# Fitting a nanobody to a transglutaminase-like protein

The starting design is a 126-residue nanobody that rests all three of its binding loops, the CDRs, on a patch of strands and loops in a transglutaminase-like superfamily protein from Eubacteriales. All structures and binding effects here are computed, and only experiments could confirm them.

Target sequence: MQDIYKIAAAFRSAIEEAIRNGEIRKMASFPMGCCGMASDLLQRYLFEQDVFTWYMSGRYGYGVNGESHAWLETMDGTVVDITGDQYKYKKLRFTEPVYVGLRTNGFHDKFELDEPKAYSREDDPFGGNHEFDLRYEVVMRYMKKCM

Starting nanobody: QVQLQESGGGLVQAGGSLRLSCAASERLSSRYSMGWFRQGPGKEREFAAAILWGSDFAYYADSVKGRFTISRDNDKNTVYLQMNSLKPDDTAVYYCAAGRPRGGTLERQLRNADYWGQGTQVTVSS

Folding the sequences together gives this model.
Amino acid sequence: MQDIYKIAAAFRSAIEEAIRNGEIRKMASFPMGCCGMASDLLQRYLFEQDVFTWYMSGRYGYGVNGESHAWLETMDGTVVDITGDQYKYKKLRFTEPVYVGLRTNGFHDKFELDEPKAYSREDDPFGGNHEFDLRYEVVMRYMKKCM
Amino acid sequence: QVQLQESGGGLVQAGGSLRLSCAASERLSSRYSMGWFRQGPGKEREFAAAILWGSDFAYYADSVKGRFTISRDNDKNTVYLQMNSLKPDDTAVYYCAAGRPRGGTLERQLRNADYWGQGTQVTVSS
């Protein structure tokens, strides 16, 4: 298996390129508000590369000031997060555009975690959603250019 | 063939503690998640707790969260369930399960687990 950091960085670049070219309108504010969708897309990609991951999500804080975030974790517990820098200017500050490392880093370990989920076509949160499949196809075109 | 054997059940007063063990007869692949289900009198089997191997991440049903702690000892092929502040509603047969990674939630994966123990009775008296 290749370096997971390089894969995650290439995947984020592919998303950004697709957005710059106007091909993924729902993610135009990337990375803001995109942690779930970006994690779902990357999870599918890694699954197709025979890399098993858990989709992790959770909340920090309560009420209108509460924060939610999502990322992936490999089988050995390594965090893979390509949207953490959406917190660059928030109180729970994180500046890495692409993070691969331990959960015990003062950011990811602050979230109260939901039940982990694994990818499959049958158990995909979008249930074979055409919108998700179309976005994945777009991102994959840009992945081929980078590879 | 892998066998899962639970132990540590018994009778305990409300507020008490028990520690359950689930030993595997052979080394399971590090790909298996393990967990506990329980079945109270006249009820369906329900999820209690699970642990992801490869990390120490644990996930709990709401009804036991904060009172139960799941852990593992990879050298002994054993998973533990420390049960504190026990209530009469915790009375059940507790089953250990081990399942391979599959799509979906952790609970769903373990509900369709490849291996199940025979169960150990926990009875919590008033």
């Amino acid at each position: 298996m290749q370096d997971i950091y390089k894969i995650a960085a290439a995947f984020r670049s592919a998303i950004e390129e697709a957005i710059r070219n106007g091909e993924i309108r729902k993610m135009a504010s990337f990375p803001m508000g995109c942690c779930g969708m970006a994690s779902d897309l990357l999870q599918r990609y890694l699954f197709e590369q025979d890399v098993f991951t858990w989709y992790m999500s959770g909340r920090y804080g309560y009420g209108v000031n509460g924060e939610s975030h999502a990322w992936l974790e490999t089988m050995d517990g390594t965090v893979v997060d390509i949207t953490g820098d959406q917190y660059k200017y928030k109180k729970l500050r994180f500046t890495e555009p692409v993070y691969v490392g331990l959960r015990t880093n003062g950011f990811h370990d602050k979230f109260e975690l939901d039940e982990p989920k694994a990818y499959s076509r049958e158990d995909d949160p979008f249930g074979g959603n055409h919108e998700f499949d179309l976005r994945y196809e777009v991102v994959m075109r840009y992945m081929k250019k980078c590879m | 063939q892998v066998q899962l054997q639970e132990s540590g059940g018994g009778l305990v007063q409300a507020g008490g503690s028990l520690r359950l063990s689930c030993a595997a007869s052979e080394r399971l692949s590090s790909r298996y998640s393990m967990g506990w289900f329980r079945q109270g009198p006249g009820k369906e089997r329900e999820f209690a707790a699970a642990i992801l191997w490869g990390s120490d991440f644990a996930y709990y049903a709401d009804s036991v969260k904060g009172r139960f702690t799941i852990s593992r000892d990879n050298d002994k092929n054993t998973v533990y369930l420390q049960m504190n502040s026990l209530k009469p509603d915790d009375t059940a047969v507790y089953y250990c399960a081990a399942g391979r990674p599959r799509g979906g939630t952790l609970e769903r994966q373990l509900r369709n687990a490849d291996y199940w123990g025979q169960g150990t009775q926990v009875t919590v008296s008033s």

Residues are numbered sequentially along each chain, without an antibody scheme. The nanobody's L52, L106 and Q109 gather around the target's W54, while its R31 and P101 lie against target M75. From CDR2, F57 covers target M56, L113 and P116, and Y59 lies along target D114 to P116. CDR3 hydrogen-bonds to target E115, P116, A118 and D123. Salt bridges link binder K65 to target E112 and binder R108 to target D123.

Each step makes one or two substitutions in the incumbent, the best design so far, and is judged against it.

## Around the target's W54

Step 1 combines S33→D in CDR1 with L106→A in CDR3. S33 only grazes target W54, whereas L106 presses against that ring and hydrogen-bonds through its backbone to target E115 and P116. The pair is predicted to diminish binding sharply, and the starting design stays.

No reliable bound arrangement emerges. Alanine offers the tryptophan much less hydrophobic surface, and aspartate brings a charge near it, so either could be responsible.

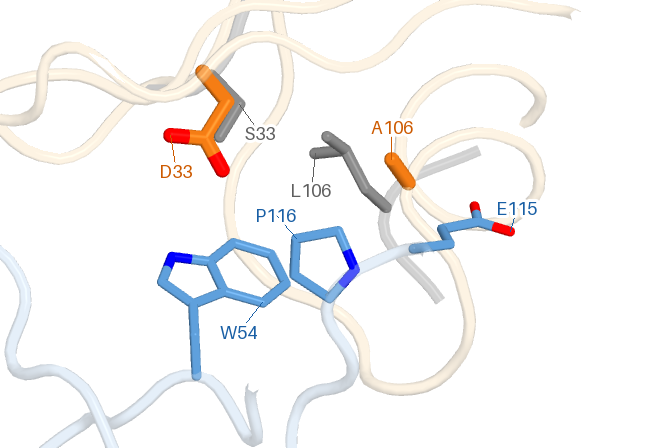
L106→A and S33→D are laid onto the earlier design's pose near target W54, E115 and P116, with old side chains gray, new ones orange and target residues blue. These views use one predicted model apiece and draw its polar contacts as dashes; the text follows the consensus of the predictions, so the two can differ.

Step 2 makes L52→G and P101→A in the binder. The leucine touches target W54, and the proline sits against target F52 and M75. Predicted binding is greatly diminished, and both substitutions are dropped.

The nanobody cannot be placed with confidence. Both changes remove nonpolar surface and may loosen their loops, though their effects cannot be separated.

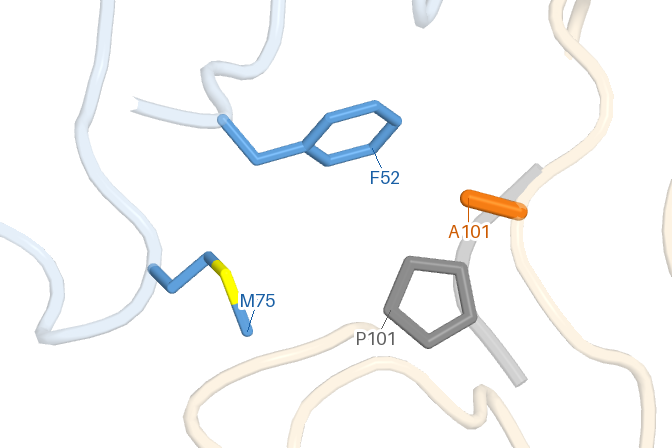
P101→A is shown with target F52 and M75.

In step 3, L52→T alone replaces the binder leucine that leans on target W54. Binding is predicted to stay about the same, so the incumbent keeps its leucine.

Threonine still meets W54, although binder Y59 loses its contact with target D114. A smaller, partly polar side chain appears sufficient here.

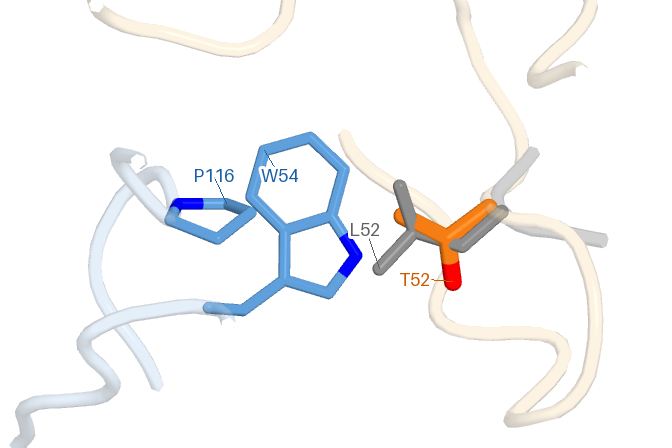
L52→T appears beside target W54 and P116.

Step 4 pairs L52→V, at that same contact with target W54, with S30→G, at a CDR1 serine that brushes target M75. Together they leave predicted binding essentially unchanged, and neither is kept.

Valine maintains the tryptophan contact. The new glycine has no lasting partner, and binder R31 comes away from target M75. Leucine's exact shape seems dispensable at position 52.

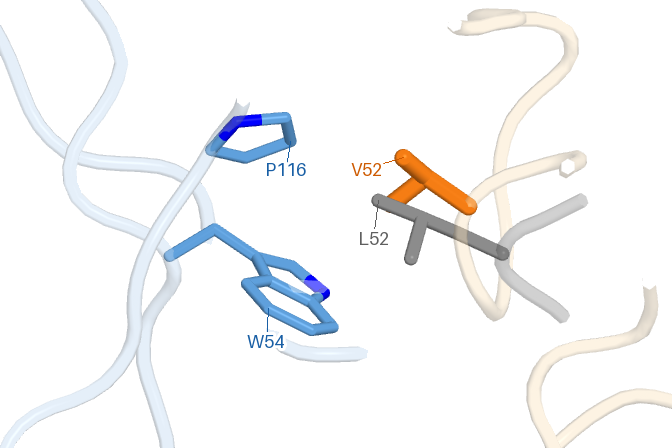
L52→V is drawn with target W54 and P116.

## CDR3 and its CDR2 neighbors

Step 5 introduces G103→Q in CDR3, where the glycine lightly touches target A118, Y119, S120 and D123. This substitution is predicted to diminish binding severely, and the glycine stays.

The variant has no dependable pose to inspect. Glycine takes little room and allows backbone angles that other residues resist, and either property might help CDR3 lie along the target.

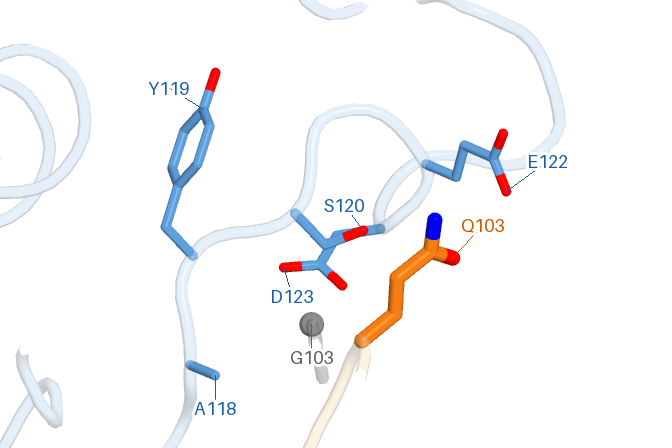
G103→Q is shown near target A118, Y119, S120, E122 and D123.

Step 6 tries L52→E at the binder's contact with target W54. Modelled binding is strongly diminished, leaving the incumbent in place.

No convincing complex is found. Since threonine is tolerated, some polarity is evidently acceptable. The likelier problem is the negative charge, as a carboxylate is costly to pull out of water without a suitable partner.

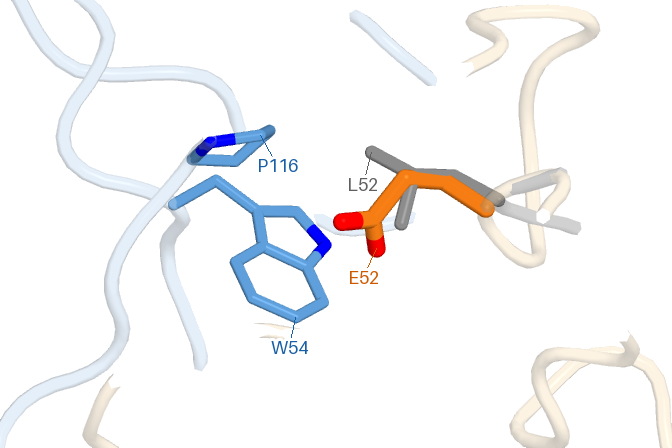
L52→E is laid onto the earlier design's pose beside target W54 and P116.

Step 7 makes E107→V in CDR3. The glutamate's backbone hydrogen-bonds to target E115, with the two acidic side chains close together. The change is predicted to boost binding, and this variant becomes the incumbent.

Valine preserves the hydrogen bond and also rests against E115. The gain probably comes from removing repulsion between like charges while adding a little packing. A bond made through the backbone can survive a complete change of side-chain chemistry.

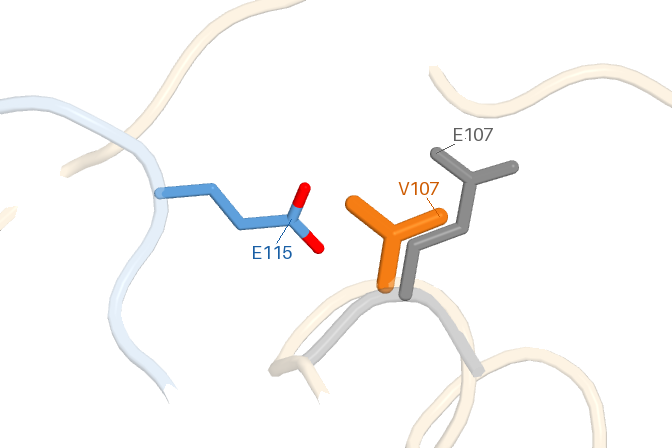
E107→V is shown next to target E115.

Step 8 brings together W53→T and R108→K. Binder W53 has no consistent contact with the target, and R108 forms the salt bridge to target D123. Predicted binding gets a boost, so both substitutions are carried forward alongside V107.

T53 now touches target M75, K108 retains the salt bridge, and binder L52 gains contact with target P116. Removing a bulky, unengaged ring may let CDR2 settle more closely, but neither substitution is tested alone, so the credit belongs to the pair.

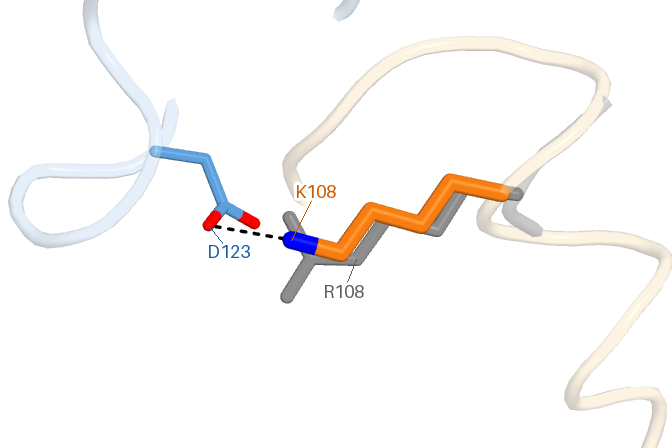
R108→K is drawn with target D123.

In step 9, the binder receives G54→F and Q109→N. Its G54 skims target M75, D76 and G77, while Q109 lies against target W54. The combination is predicted to diminish binding and is set aside.

The phenylalanine meets target D76, and the shorter asparagine only grazes target W54 and A118. Binder P101 gains contact with that tryptophan, but L52 loses target P116 and Y59 loses target D114. An aromatic ring against an aspartate may be poor compensation for the lost packing, though either substitution could be the cause.

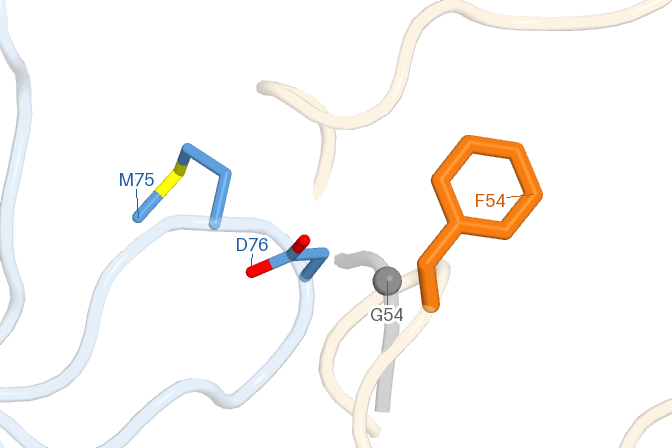
G54→F appears with target M75 and D76.

Step 10 tests L52→K, replacing a binder leucine that now touches both target W54 and P116. Predicted binding holds roughly level, and the incumbent remains.

Lysine lies against target W54, M56 and P116 and forms a salt bridge with target E73. Binder T53 adds hydrogen bonds to target W54 and M75, and binder G54 bonds to the M75 backbone. These extra contacts do not explain the flat result, though the cost of desolvating lysine may offset them. The nearby E73 does suggest why this position accepts lysine but not glutamate.

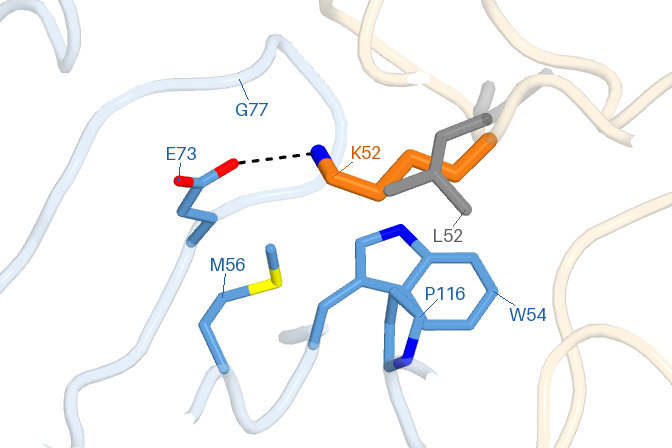
L52→K is shown among target W54, M56, E73, G77 and P116.

## Along the target loop from D114 to D123

Step 11 puts G103→T into CDR3, at the glycine that brushes target A118 to S120 and D123. Binding is predicted to diminish, so the threonine is not adopted.

It makes firmer contact with target Y119 and S120, yet that apparently fails to pay for crowding or straining the loop. The penalty is milder than with glutamine, but both results suggest a preference for glycine.

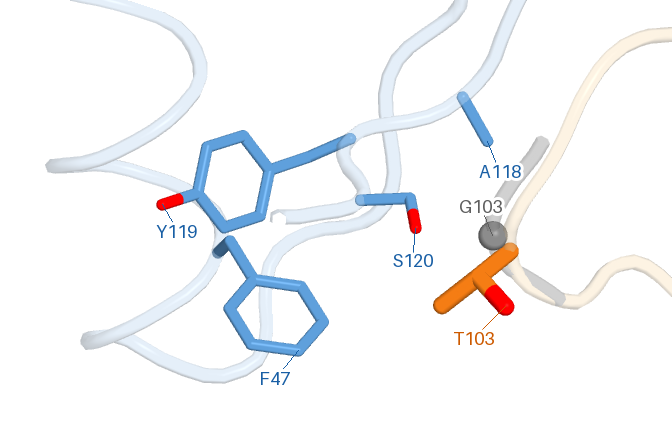
G103→T is drawn near target F47, A118, Y119 and S120.

Step 12 combines Y59→R and K108→H. In the incumbent, Y59 lies along target D114 and E115, and K108 pairs with target D123. The variant is predicted to diminish binding steeply and is discarded.

Its placement on the target is uncertain. Arginine gives up the tyrosine's aromatic ring, and histidine, mostly uncharged at neutral pH, is a poor replacement in a salt bridge. This step alone cannot divide the blame.

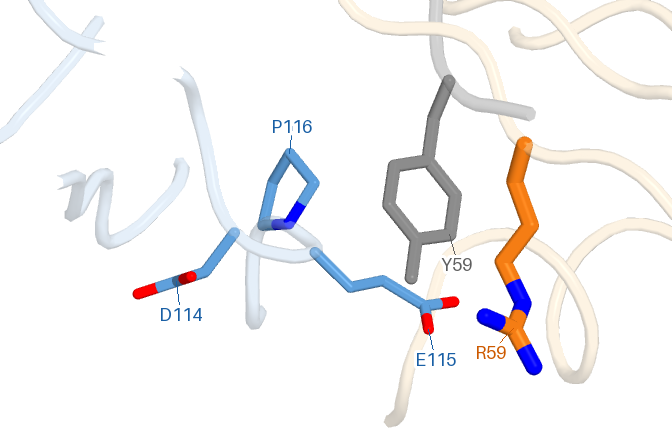
Y59→R appears beside target D114, E115 and P116.

Step 13 changes two CDR3 residues, with G103→I and V107→G. G103 sits lightly against target A118 to S120 and D123, while V107 both touches and hydrogen-bonds to target E115. Computed binding is heavily diminished, and the incumbent stands.

There is no trustworthy pose. Isoleucine adds bulk where other side chains have already fared poorly, and glycine at 107 gives up valine's packing surface. Both may contribute.

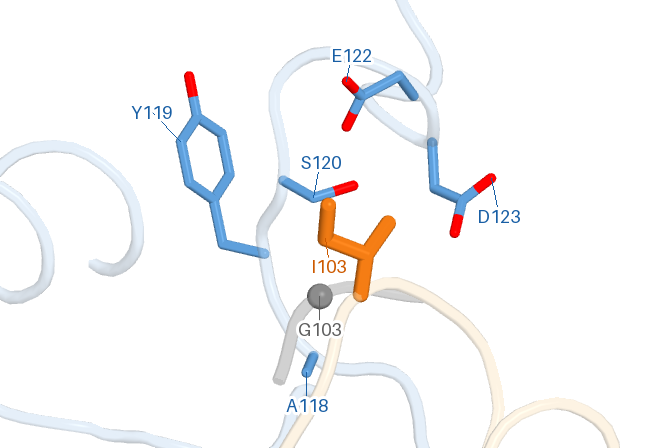
G103→I is shown with target A118, Y119, S120, E122 and D123.

## The hydrophobic patch and its rim

Step 14 makes L52→F and S55→D in CDR2. The leucine contacts target W54 and P116, and the serine just reaches target G77 and R103. These substitutions are predicted to diminish binding by a wide margin, and neither is retained.

The nanobody adopts a different pose in which neither new residue keeps hold of the target. The ring may be too bulky for the original site, or the aspartate may be repelled by target D76, next to G77.

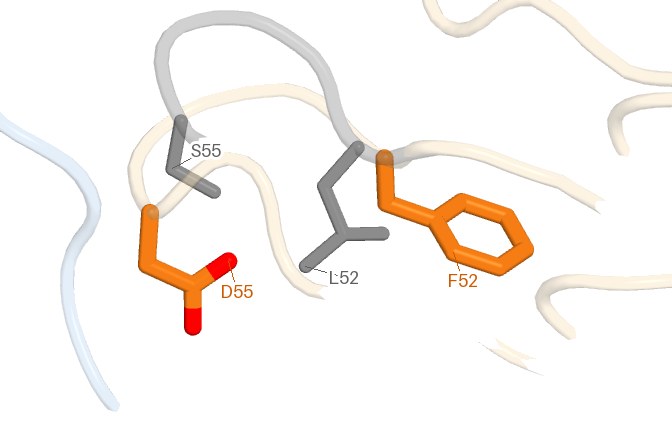
L52→F and S55→D are shown with the earlier binder laid onto the variant's pose, with no target residue near enough to draw.

Step 15 tries P101→V, at the CDR3 proline resting on target F52 and M75. A boost in binding is predicted, and valine joins the incumbent.

V101 contacts target W54 and M75. In CDR1, S30 now settles against target M75 and R31 against target F52, while binder L52 loses target P116 and Q109 loses target W54. Releasing proline's backbone constraint while keeping a compact hydrophobic side chain plausibly lets CDR3 and CDR1 cover this patch better.

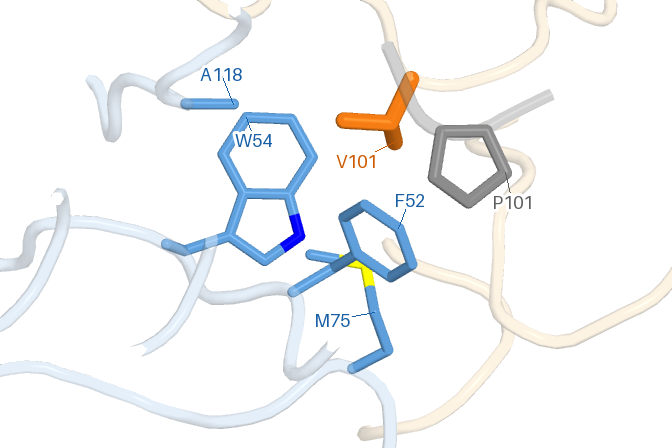
P101→V is drawn among target F52, W54, M75 and A118.

Step 16 makes Y59→R by itself, replacing the binder tyrosine that lies along target D114 and E115. It is predicted to diminish binding drastically, so the tyrosine stays.

No well-defined complex results. This substitution could therefore account for step 12 without any harm from histidine. Arginine looks like a natural match for two acidic residues, but the tyrosine's flat packing surface seems to matter more than an opposite charge.

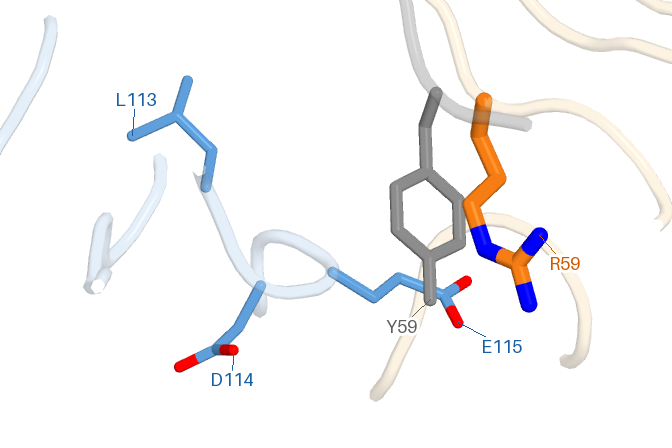
Y59→R is shown next to target L113, D114 and E115.

## What this target wants

The best design is the incumbent from step 15, carrying W53→T, P101→V, E107→V and R108→K. Together these are predicted to boost binding greatly over the start, with a confidently modelled interface.

Final nanobody: QVQLQESGGGLVQAGGSLRLSCAASERLSSRYSMGWFRQGPGKEREFAAAILTGSDFAYYADSVKGRFTISRDNDKNTVYLQMNSLKPDDTAVYYCAAGRVRGGTLVKQLRNADYWGQGTQVTVSS

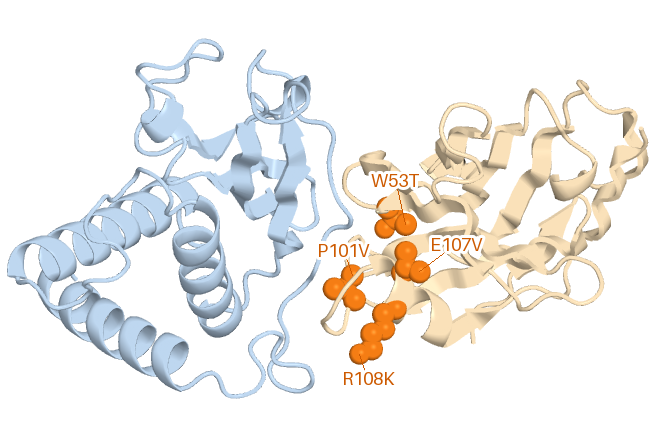
The whole final complex shows the target in pale blue and the binder in pale orange, with side chains that differ from the start as orange spheres.

The predictions favor compact, nonpolar cover for the target's W54 and M75. Binder V101 touches both, L52 and L106 flank the tryptophan, and S30 and R31 extend the cover over target M75 and F52. Binder position 52 also accepts threonine, valine or lysine without a clear gain, but glutamate should be avoided.

Along the target's E115 to S120, they favor a close-fitting CDR3, with hydrogen bonds from T105 and the backbones of R102, G104, L106 and V107. Binder position 103 does best as glycine, and 107 does better with a small hydrophobic side chain than with an acid facing target E115. T53 and K108 are favored as a pair, although neither keeps a steady contact in the final model.

In CDR2, the favored design keeps two aromatic rings on the target: F57, which is never varied, over target M56, L113 and P116, and Y59 along target D114 and E115. The predictions argue against trading that tyrosine for arginine simply because its neighbors are acidic, and against assuming that more contacts mean a better fit.